Scientist: The target is lipoate--protein ligase from Thermoprotei, possibly a single domain of it: MLRKFVFKAKKGLIRVKVDANGTIHEIQITGDFFIYPEEALPLLEKKLIGTPYEKEEVKRAISSFVRENNVQMPFVTEEDFVRAIMGES

The starting minibinder is: RKFLKSMEEEEYKEGGKYIVEGSAILFEDDKGRLKARLKVTILDKDLDFLYEEAETVPANEKNVEKKLKAFMEEQFKIYKRKNQ

Predicted starting complex, target first:
């Protein structure tokens, strides 16, 4: 099922297009945020493919990815991305 | 590197056919020099992704907004040329 979300973070927007049916099949994350290294964003998208489309599973995947890749996200948080992906306002 | 501030700009082009979203983050590099990472994303009216580009330039708090707006305008012109 294809879902489109826009999440208003404190500083900017996170836009998500996610296709999931039990698990994430495709996901695209865009927006006004900054992420370092910049190559991390497409790698995070790939990591999320196959993840169960459930808040705690998405949270775990993002947390481990950020830790393992030394990701910095100035002015946005991991929770902002979790909420954006799950369509929470 | 030391992140100092960020800003966002949004413009609608050709009567809303295109949404041009820009963002900038001002930072000090490892040598203490002020720079900005400028980013632009172009979406269609249905919010589907069309184009993205980014650039790092020298900048400061006084000029970063102007530089972001100029980058957005330049990149929209480039996008239009490539897609006409």
């Amino acid at each position: 099922m294809l879902r489109k979300f826009v999440f208003k973070a404190k500083k900017g927007l996170i836009r998500v297009k996610v296709d999931a049916n039990g698990t994430i099949h495709e996901i695209q994350i865009t927006g006004d945020f900054f992420i370092y290294p910049e190559e991390a964003l497409p790698l995070l998208e790939k990591k999320l493919i196959g993840t169960p489309y459930e808040k705690e599973e998405v949270k775990r995947a993002i947390s481990s990815f950020v830790r393992e890749n030394n990701v910095q996200m100035p002015f946005v948080t991991e929770e902002d991305f979790v909420r954006a992906i799950m369509g929470e306002s | 590197r030391k992140f100092l501030k960020s800003m966002e700009e949004e413009e609608y082009k050709e009567g809303g056919k295109y949404i041009v979203e820009g963002s900038a983050i001002l930072f000090e590099d490892d040598k203490g020099r002020l720079k900005a990472r400028l980013k632009v994303t172009i979406l269609d009216k249905d919010l589907d992704f069309l184009y993205e580009e980014a650039e790092t330039v020298p900048a400061n708090e006084k000029n970063v907004e102007k530089k972001l707006k100029a980058f957005m305008e330049e990149q929209f012109k480039i996008y239009k040329r490539k897609n006409q």

All structures and binding changes here are computed predictions, not experimental observations.

What does L43F, on the binder's third strand, do?

Colleague: It scores about level with the start, which we keep. Phenylalanine lies against the target's Arg15 as leucine does, so the ring finds no new partner. Elsewhere, the binder's Phe3 loses contact with target Phe75.

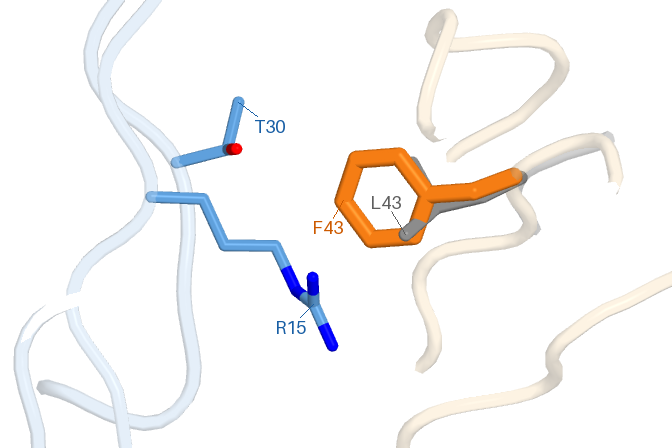
L43F beside target Arg15 and Thr30, with the old side chain gray, the new one orange and target residues blue, as in all close-ups. These views use one predicted model apiece and draw its polar contacts as dashes; the text goes by what most predictions agree on, which may be fewer bonds.

Scientist: What about K39I, on the same strand?

Colleague: It scores far below the start. The binder's Lys39 hydrogen-bonds to the backbone of target Gly31 and Phe33 and rests against Phe34. Isoleucine's side chain cannot donate such bonds, which may be why no reliable binding arrangement is predicted.

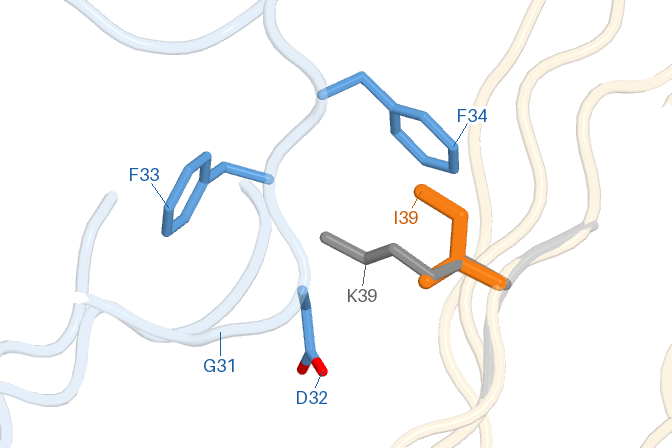
K39I overlaid on the earlier pose, with target Gly31, Phe33 and Phe34.

Scientist: Back at position 43, how does L43Y fare?

Colleague: It is far superior by the score and becomes the best design so far. Tyrosine keeps leucine's contact with target Arg15, packs against Thr30, and hydrogen-bonds to Thr30 and the Gly31 backbone. Since phenylalanine brings no gain here, the hydroxyl probably makes the difference, tying the ring to polar groups on the target's strand.

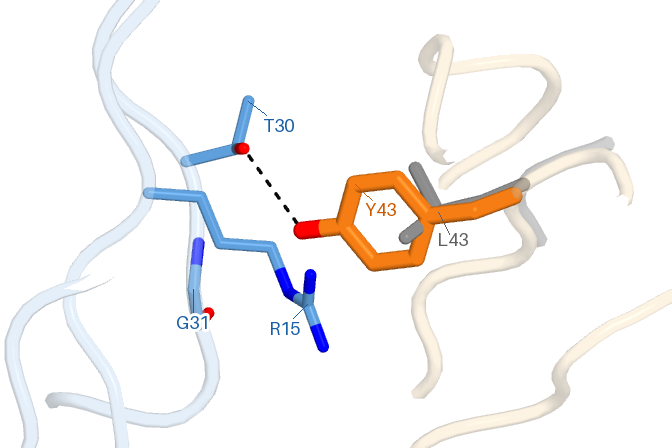
L43Y with target Arg15, Thr30 and Gly31.

Scientist: With Tyr43 in place, what about R37F on the third strand plus L47K in a loop?

Colleague: The variant scores far below the best design so far, and its placement is uncertain. The binder's Arg37 lies against target Phe34 and forms a salt bridge with Glu38, whereas Leu47 only grazes target Arg15. Losing the bridge could hurt, as could bringing a lysine near an arginine, but the effects cannot be separated.

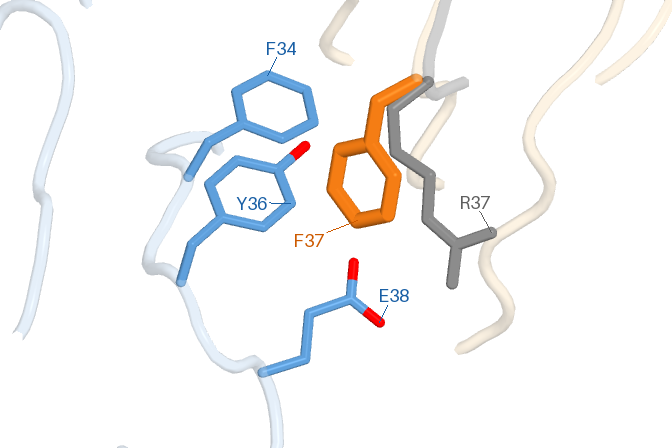
R37F overlaid on the earlier pose, with target Phe34, Tyr36 and Glu38.

Scientist: And D48Y, in that loop?

Colleague: It is far inferior by the score, with no dependable model of the complex. The binder's Asp48 forms salt bridges with target Lys4 and Lys17. A bulky, neutral tyrosine cannot offset their positive charge, which likely explains the drop.

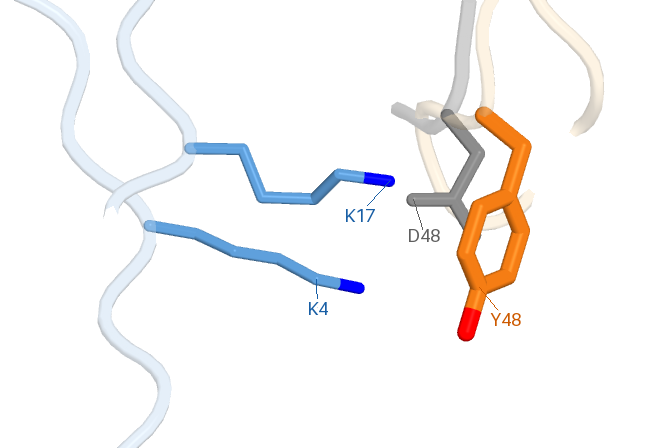
D48Y with target Lys4 and Lys17.

Scientist: What happens with A24L, on the second strand?

Colleague: The score is essentially unchanged, so Ala24 stays. Either side chain only brushes target Phe34, so the extra bulk adds little to the interface. The neighboring binder Ser23 loses a hydrogen bond to the backbone of target Asp32, with no evident net cost.

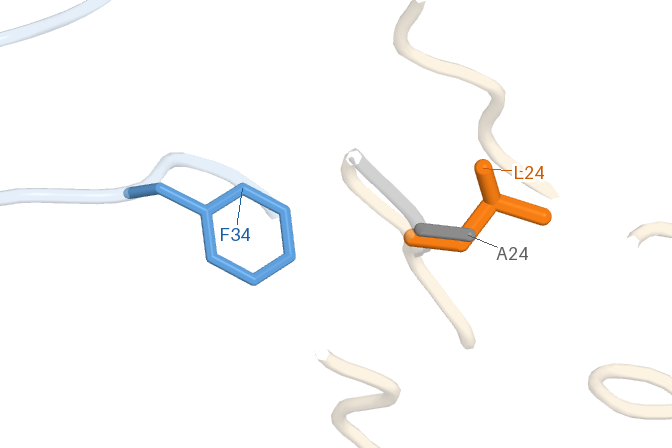
A24L with target Phe34.

Scientist: How about L4F and E8K together, on the first strand?

Colleague: They score far below the best design so far, and no convincing bound position emerges. The binder's Leu4 hardly reaches target Phe75, while Glu8 sits against target Gly12 and Asp32. Reversing a charge within the interface is a plausible cause, though the larger ring at position 4 could also contribute.

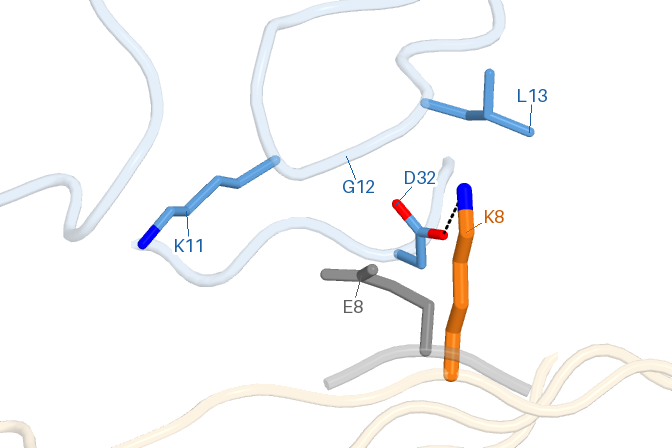
E8K with target Lys11, Gly12, Leu13 and Asp32.

Scientist: And K5R, on that strand too?

Colleague: By the score it is far inferior, and the binder cannot be placed reliably. Its Lys5 makes only glancing contact with target Phe75, and arginine keeps the charge. The contacts don't explain this result.

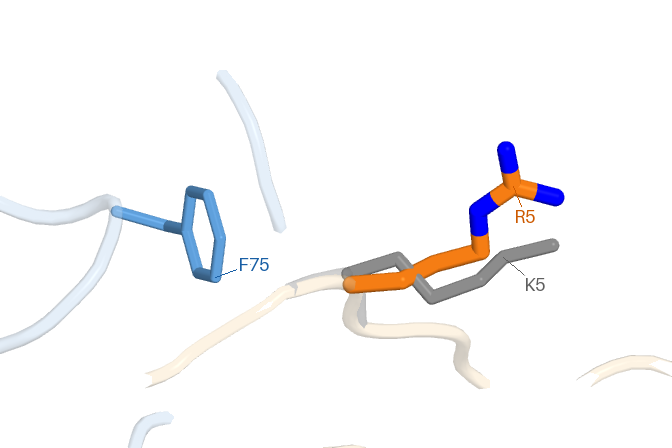
K5R overlaid on the earlier pose, with target Phe75.

Scientist: One position along, what does S6M do?

Colleague: It scores far above the best design so far and takes its place. The binder's Ser6 touches target Phe75 and has a backbone hydrogen bond to Lys11. Methionine instead packs against target Lys11, Phe34 and Phe75. Its long, flexible, nonpolar side chain probably covers this aromatic patch better. That seems to outweigh losing the bond to Lys11, along with binder Glu8's contact with target Gly12 and binder Ser23's bond to target Asp32.

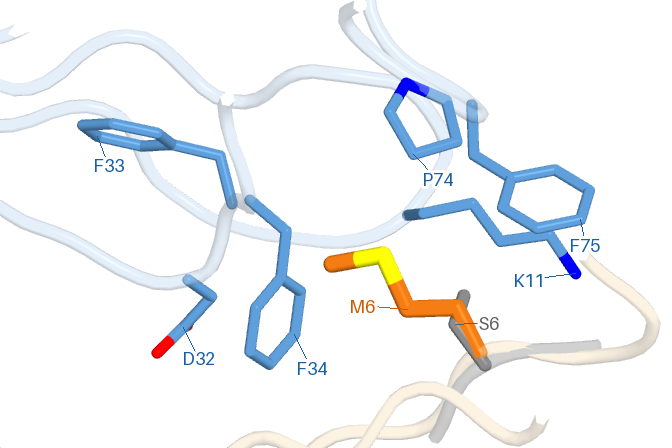
S6M with target Lys11, Phe34, Phe75 and their neighbors.

Scientist: Carrying Met6 forward, what about F3N, earlier in the strand?

Colleague: That variant is far inferior by the score. The binder's Phe3 rests on Tyr36 and Pro74 in the target's loops, and with asparagine the predicted complex becomes uncertain. A small polar amide is presumably a poor substitute for a broad face against those rings.

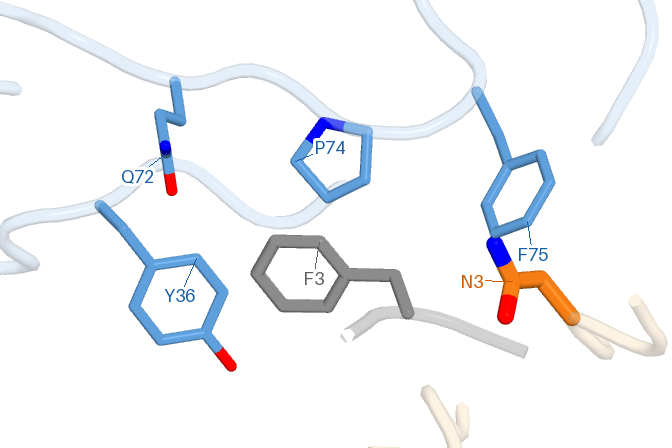
F3N overlaid on the earlier pose, with target Tyr36, Gln72, Pro74 and Phe75.

Scientist: What comes of the loop substitutions R1P and F49A together?

Colleague: The pair scores far below the best design so far. The binder's Arg1 lies along target Tyr36, which proline scarcely reaches. Its Phe49 covers target Gln28 and Thr30, while alanine makes no lasting contact. Binder Met6 also loses touch with target Lys11. Reduced packing is the likely cause, but neither substitution can be singled out.

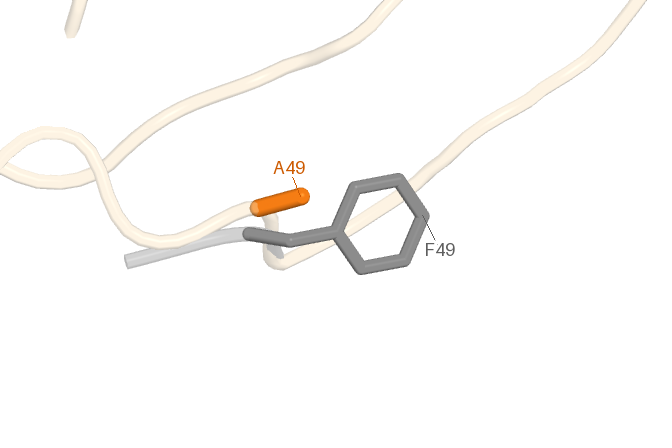
F49A with the old binder overlaid on the new pose and no target residue near enough to draw.

Scientist: And L47N, in the loop after the third strand?

Colleague: It is inferior by the score. The binder's Leu47 only skims target Val6 and Arg15, whereas asparagine hydrogen-bonds to Arg15. Binder Glu8 also gains a salt bridge with target Lys8 and a bond to the Gly12 backbone. These gains don't account for the decline, a reminder that added polar contacts need not improve predicted binding.

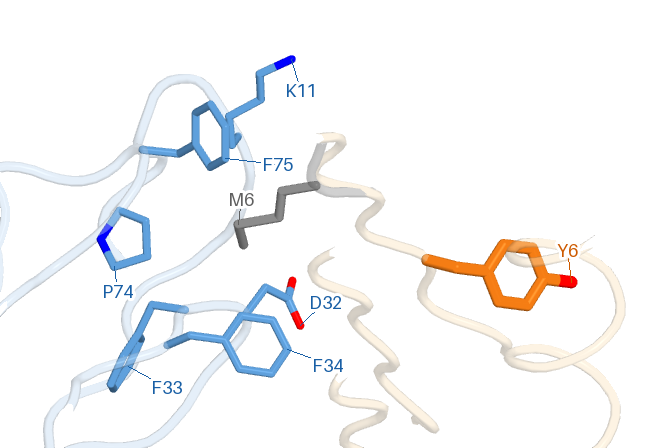
M6Y overlaid on the earlier pose, with target Lys11, Phe34 and Phe75.

Scientist: Before moving on from L47N, how does the variant just preceding it, M6Y, compare with the same best design?

Colleague: M6Y scores far below it and yields no trustworthy complex. The binder's Met6 fits among target Lys11, Phe34 and Phe75, where a rigid tyrosine ring may be too wide. So Met6 stays, and after the L47N variant, Leu47 does too.

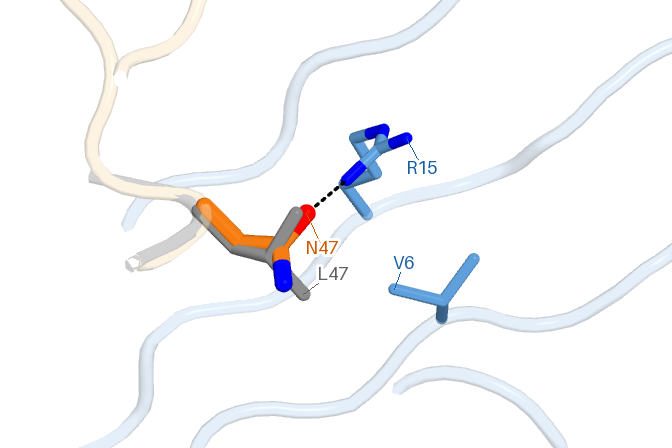
L47N with target Val6 and Arg15.

Scientist: What about I19L with I25L, both on the second strand?

Colleague: This variant is superior by the score, and both substitutions carry forward. Binder Leu25 keeps isoleucine's contacts with target Phe34, Pro74 and Phe75 and also reaches Tyr36. Leu19 just brushes target Arg15, where Ile19 has no consistent contact. Binder Glu8 gains a salt bridge with target Lys8 and contact with Gly12. Leucine's different branching may suit the aromatic patch, although neither substitution appears alone.

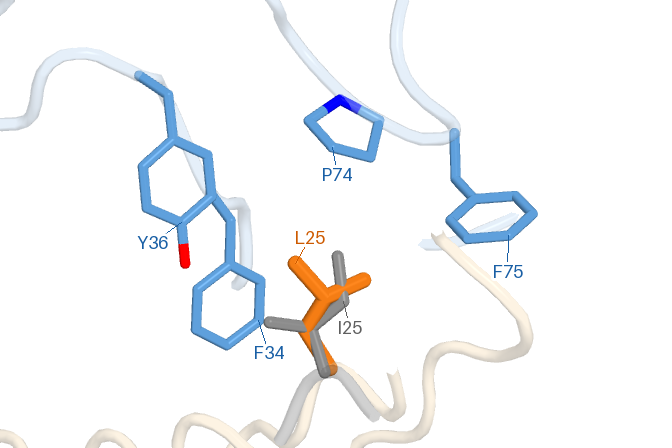
I25L with target Phe34, Tyr36, Pro74 and Phe75.

Scientist: How does M6K do in that design?

Colleague: It scores far below it. Like methionine, lysine packs against target Lys11, Phe34 and Phe75, and it trades packing on Asp32 for hydrogen bonds to the Lys11 and Asp32 backbone. Binder Asp46 loses its backbone bond to target Lys4. Partly burying a charge may cost more than the new bonds repay. Together with serine and tyrosine, this suggests that position 6 favors a long, flexible, nonpolar side chain.

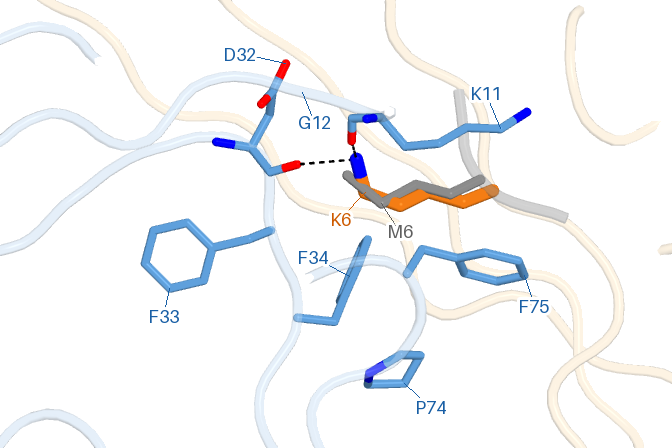
M6K with target Lys11, Asp32, Phe34 and Phe75.

Scientist: And E21D on the second strand, combined with F49D in the loop?

Colleague: The combination is far inferior by the score. The binder's Glu21 forms a salt bridge with target Arg15, despite lying against the like-charged Asp32. The shorter aspartate loses these contacts and only grazes target Leu13. Asp49 gives up phenylalanine's packing on target Gln28 and Thr30.

Elsewhere, binder Met6, Glu8 and Tyr43 lose packing on target Asp32, Gly12 and Arg15, respectively. New contacts from binder Phe3 to target Gln72 and from binder Ser23 to target Asp32 apparently don't compensate. Either substitution, or both, could be responsible.

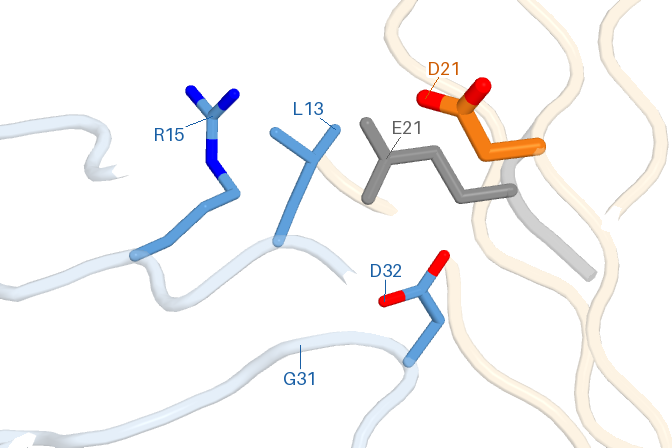
E21D with target Leu13, Arg15, Gly31 and Asp32.

Scientist: What if E8K is paired with L47Y?

Colleague: That scores far below the best design so far. The binder's new lysine forms a salt bridge with target Asp32, removing a like-charge pairing, but gives up glutamate's bridge to target Lys8 and contact with Gly12. Binder Met6 also loses contact with target Asp32. Tyr47, like leucine, hardly meets target Arg15. Both variants containing E8K fare badly, which hints that glutamate is preferred, but each has a second substitution.

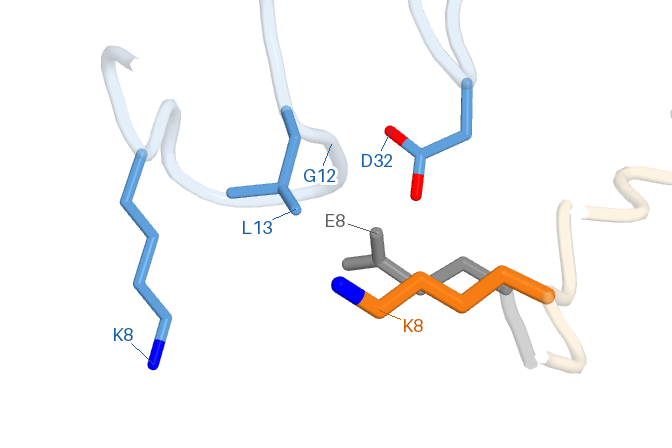
E8K with target Lys8, Gly12, Leu13 and Asp32.

Scientist: How about K5D on the first strand with S23A on the second?

Colleague: The variant scores above the best design so far and replaces it. Where binder Lys5 merely skirts target Phe75, aspartate forms a salt bridge with target Lys11. Binder Ala23 packs against target Asp32 and Phe34 just as serine does. The new charge pair is a reasonable explanation, though a less polar side chain beside Phe34 may also help.

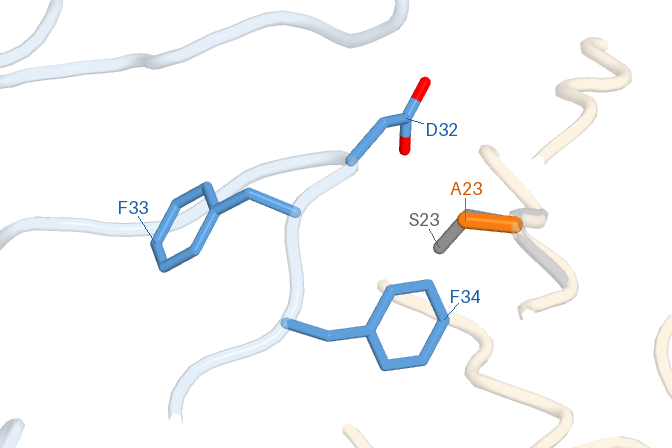
S23A with target Asp32, Phe33 and Phe34.

Scientist: And K39H, on the third strand?

Colleague: It is about equal by the score, so Lys39 stays. Histidine keeps the hydrogen bond to the target's Gly31 backbone and the packing on Phe34, but lacks the bond to Phe33. Given the large drop with isoleucine, a donor that reaches Gly31 seems to matter more than lysine itself.

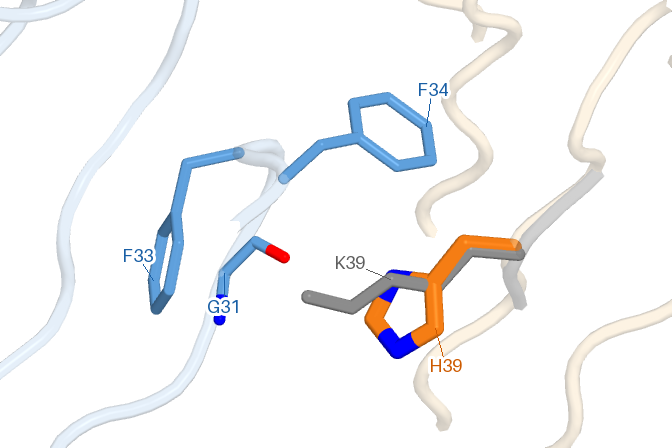
K39H with target Gly31, Phe33 and Phe34.

Scientist: Which design is best overall?

Colleague: The one carrying K5D, S6M, I19L, S23A, I25L and L43Y. It scores far above the start, and its interface is predicted with confidence. Its sequence is: RKFLDMMEEEEYKEGGKYLVEGAALLFEDDKGRLKARLKVTIYDKDLDFLYEEAETVPANEKNVEKKLKAFMEEQFKIYKRKNQ

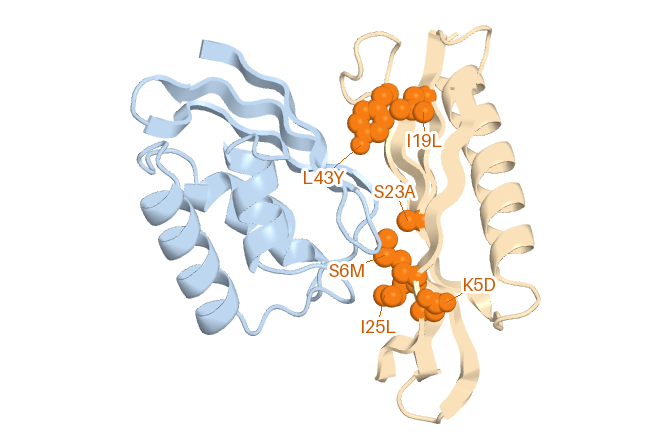
The whole final complex, with the target pale blue, the binder pale orange and side chains that differ from the start as orange spheres.

Scientist: What does this target want from a binder?

Colleague: The predictions favor nonpolar cover for the target's Phe34, Tyr36, Pro74 and Phe75, supplied by an aromatic ring at binder position 3, a flexible methionine at 6 and leucine at 25. They also favor hydrogen-bond donors facing the target's Gly31 backbone: tyrosine at 43, which also bonds to target Thr30, and lysine or histidine at 39.

Around these, they favor complementary charges, most clearly binder Asp48 against target Lys4 and Lys17. Binder Asp5, Glu8, Glu21 and Arg37 pair with target Lys11, Lys8, Arg15 and Glu38, respectively, and binder Phe49 covers target Gln28 and Thr30, though support for these comes only from combined substitutions.

The predictions argue against a small polar residue at 3, arginine at 5, tyrosine or lysine at 6, a side chain unable to hydrogen-bond at 39, and trading the charge at 48 for a ring. Extra bulk that reaches no new partner, as with leucine at 24 or phenylalanine at 43, brings no predicted gain.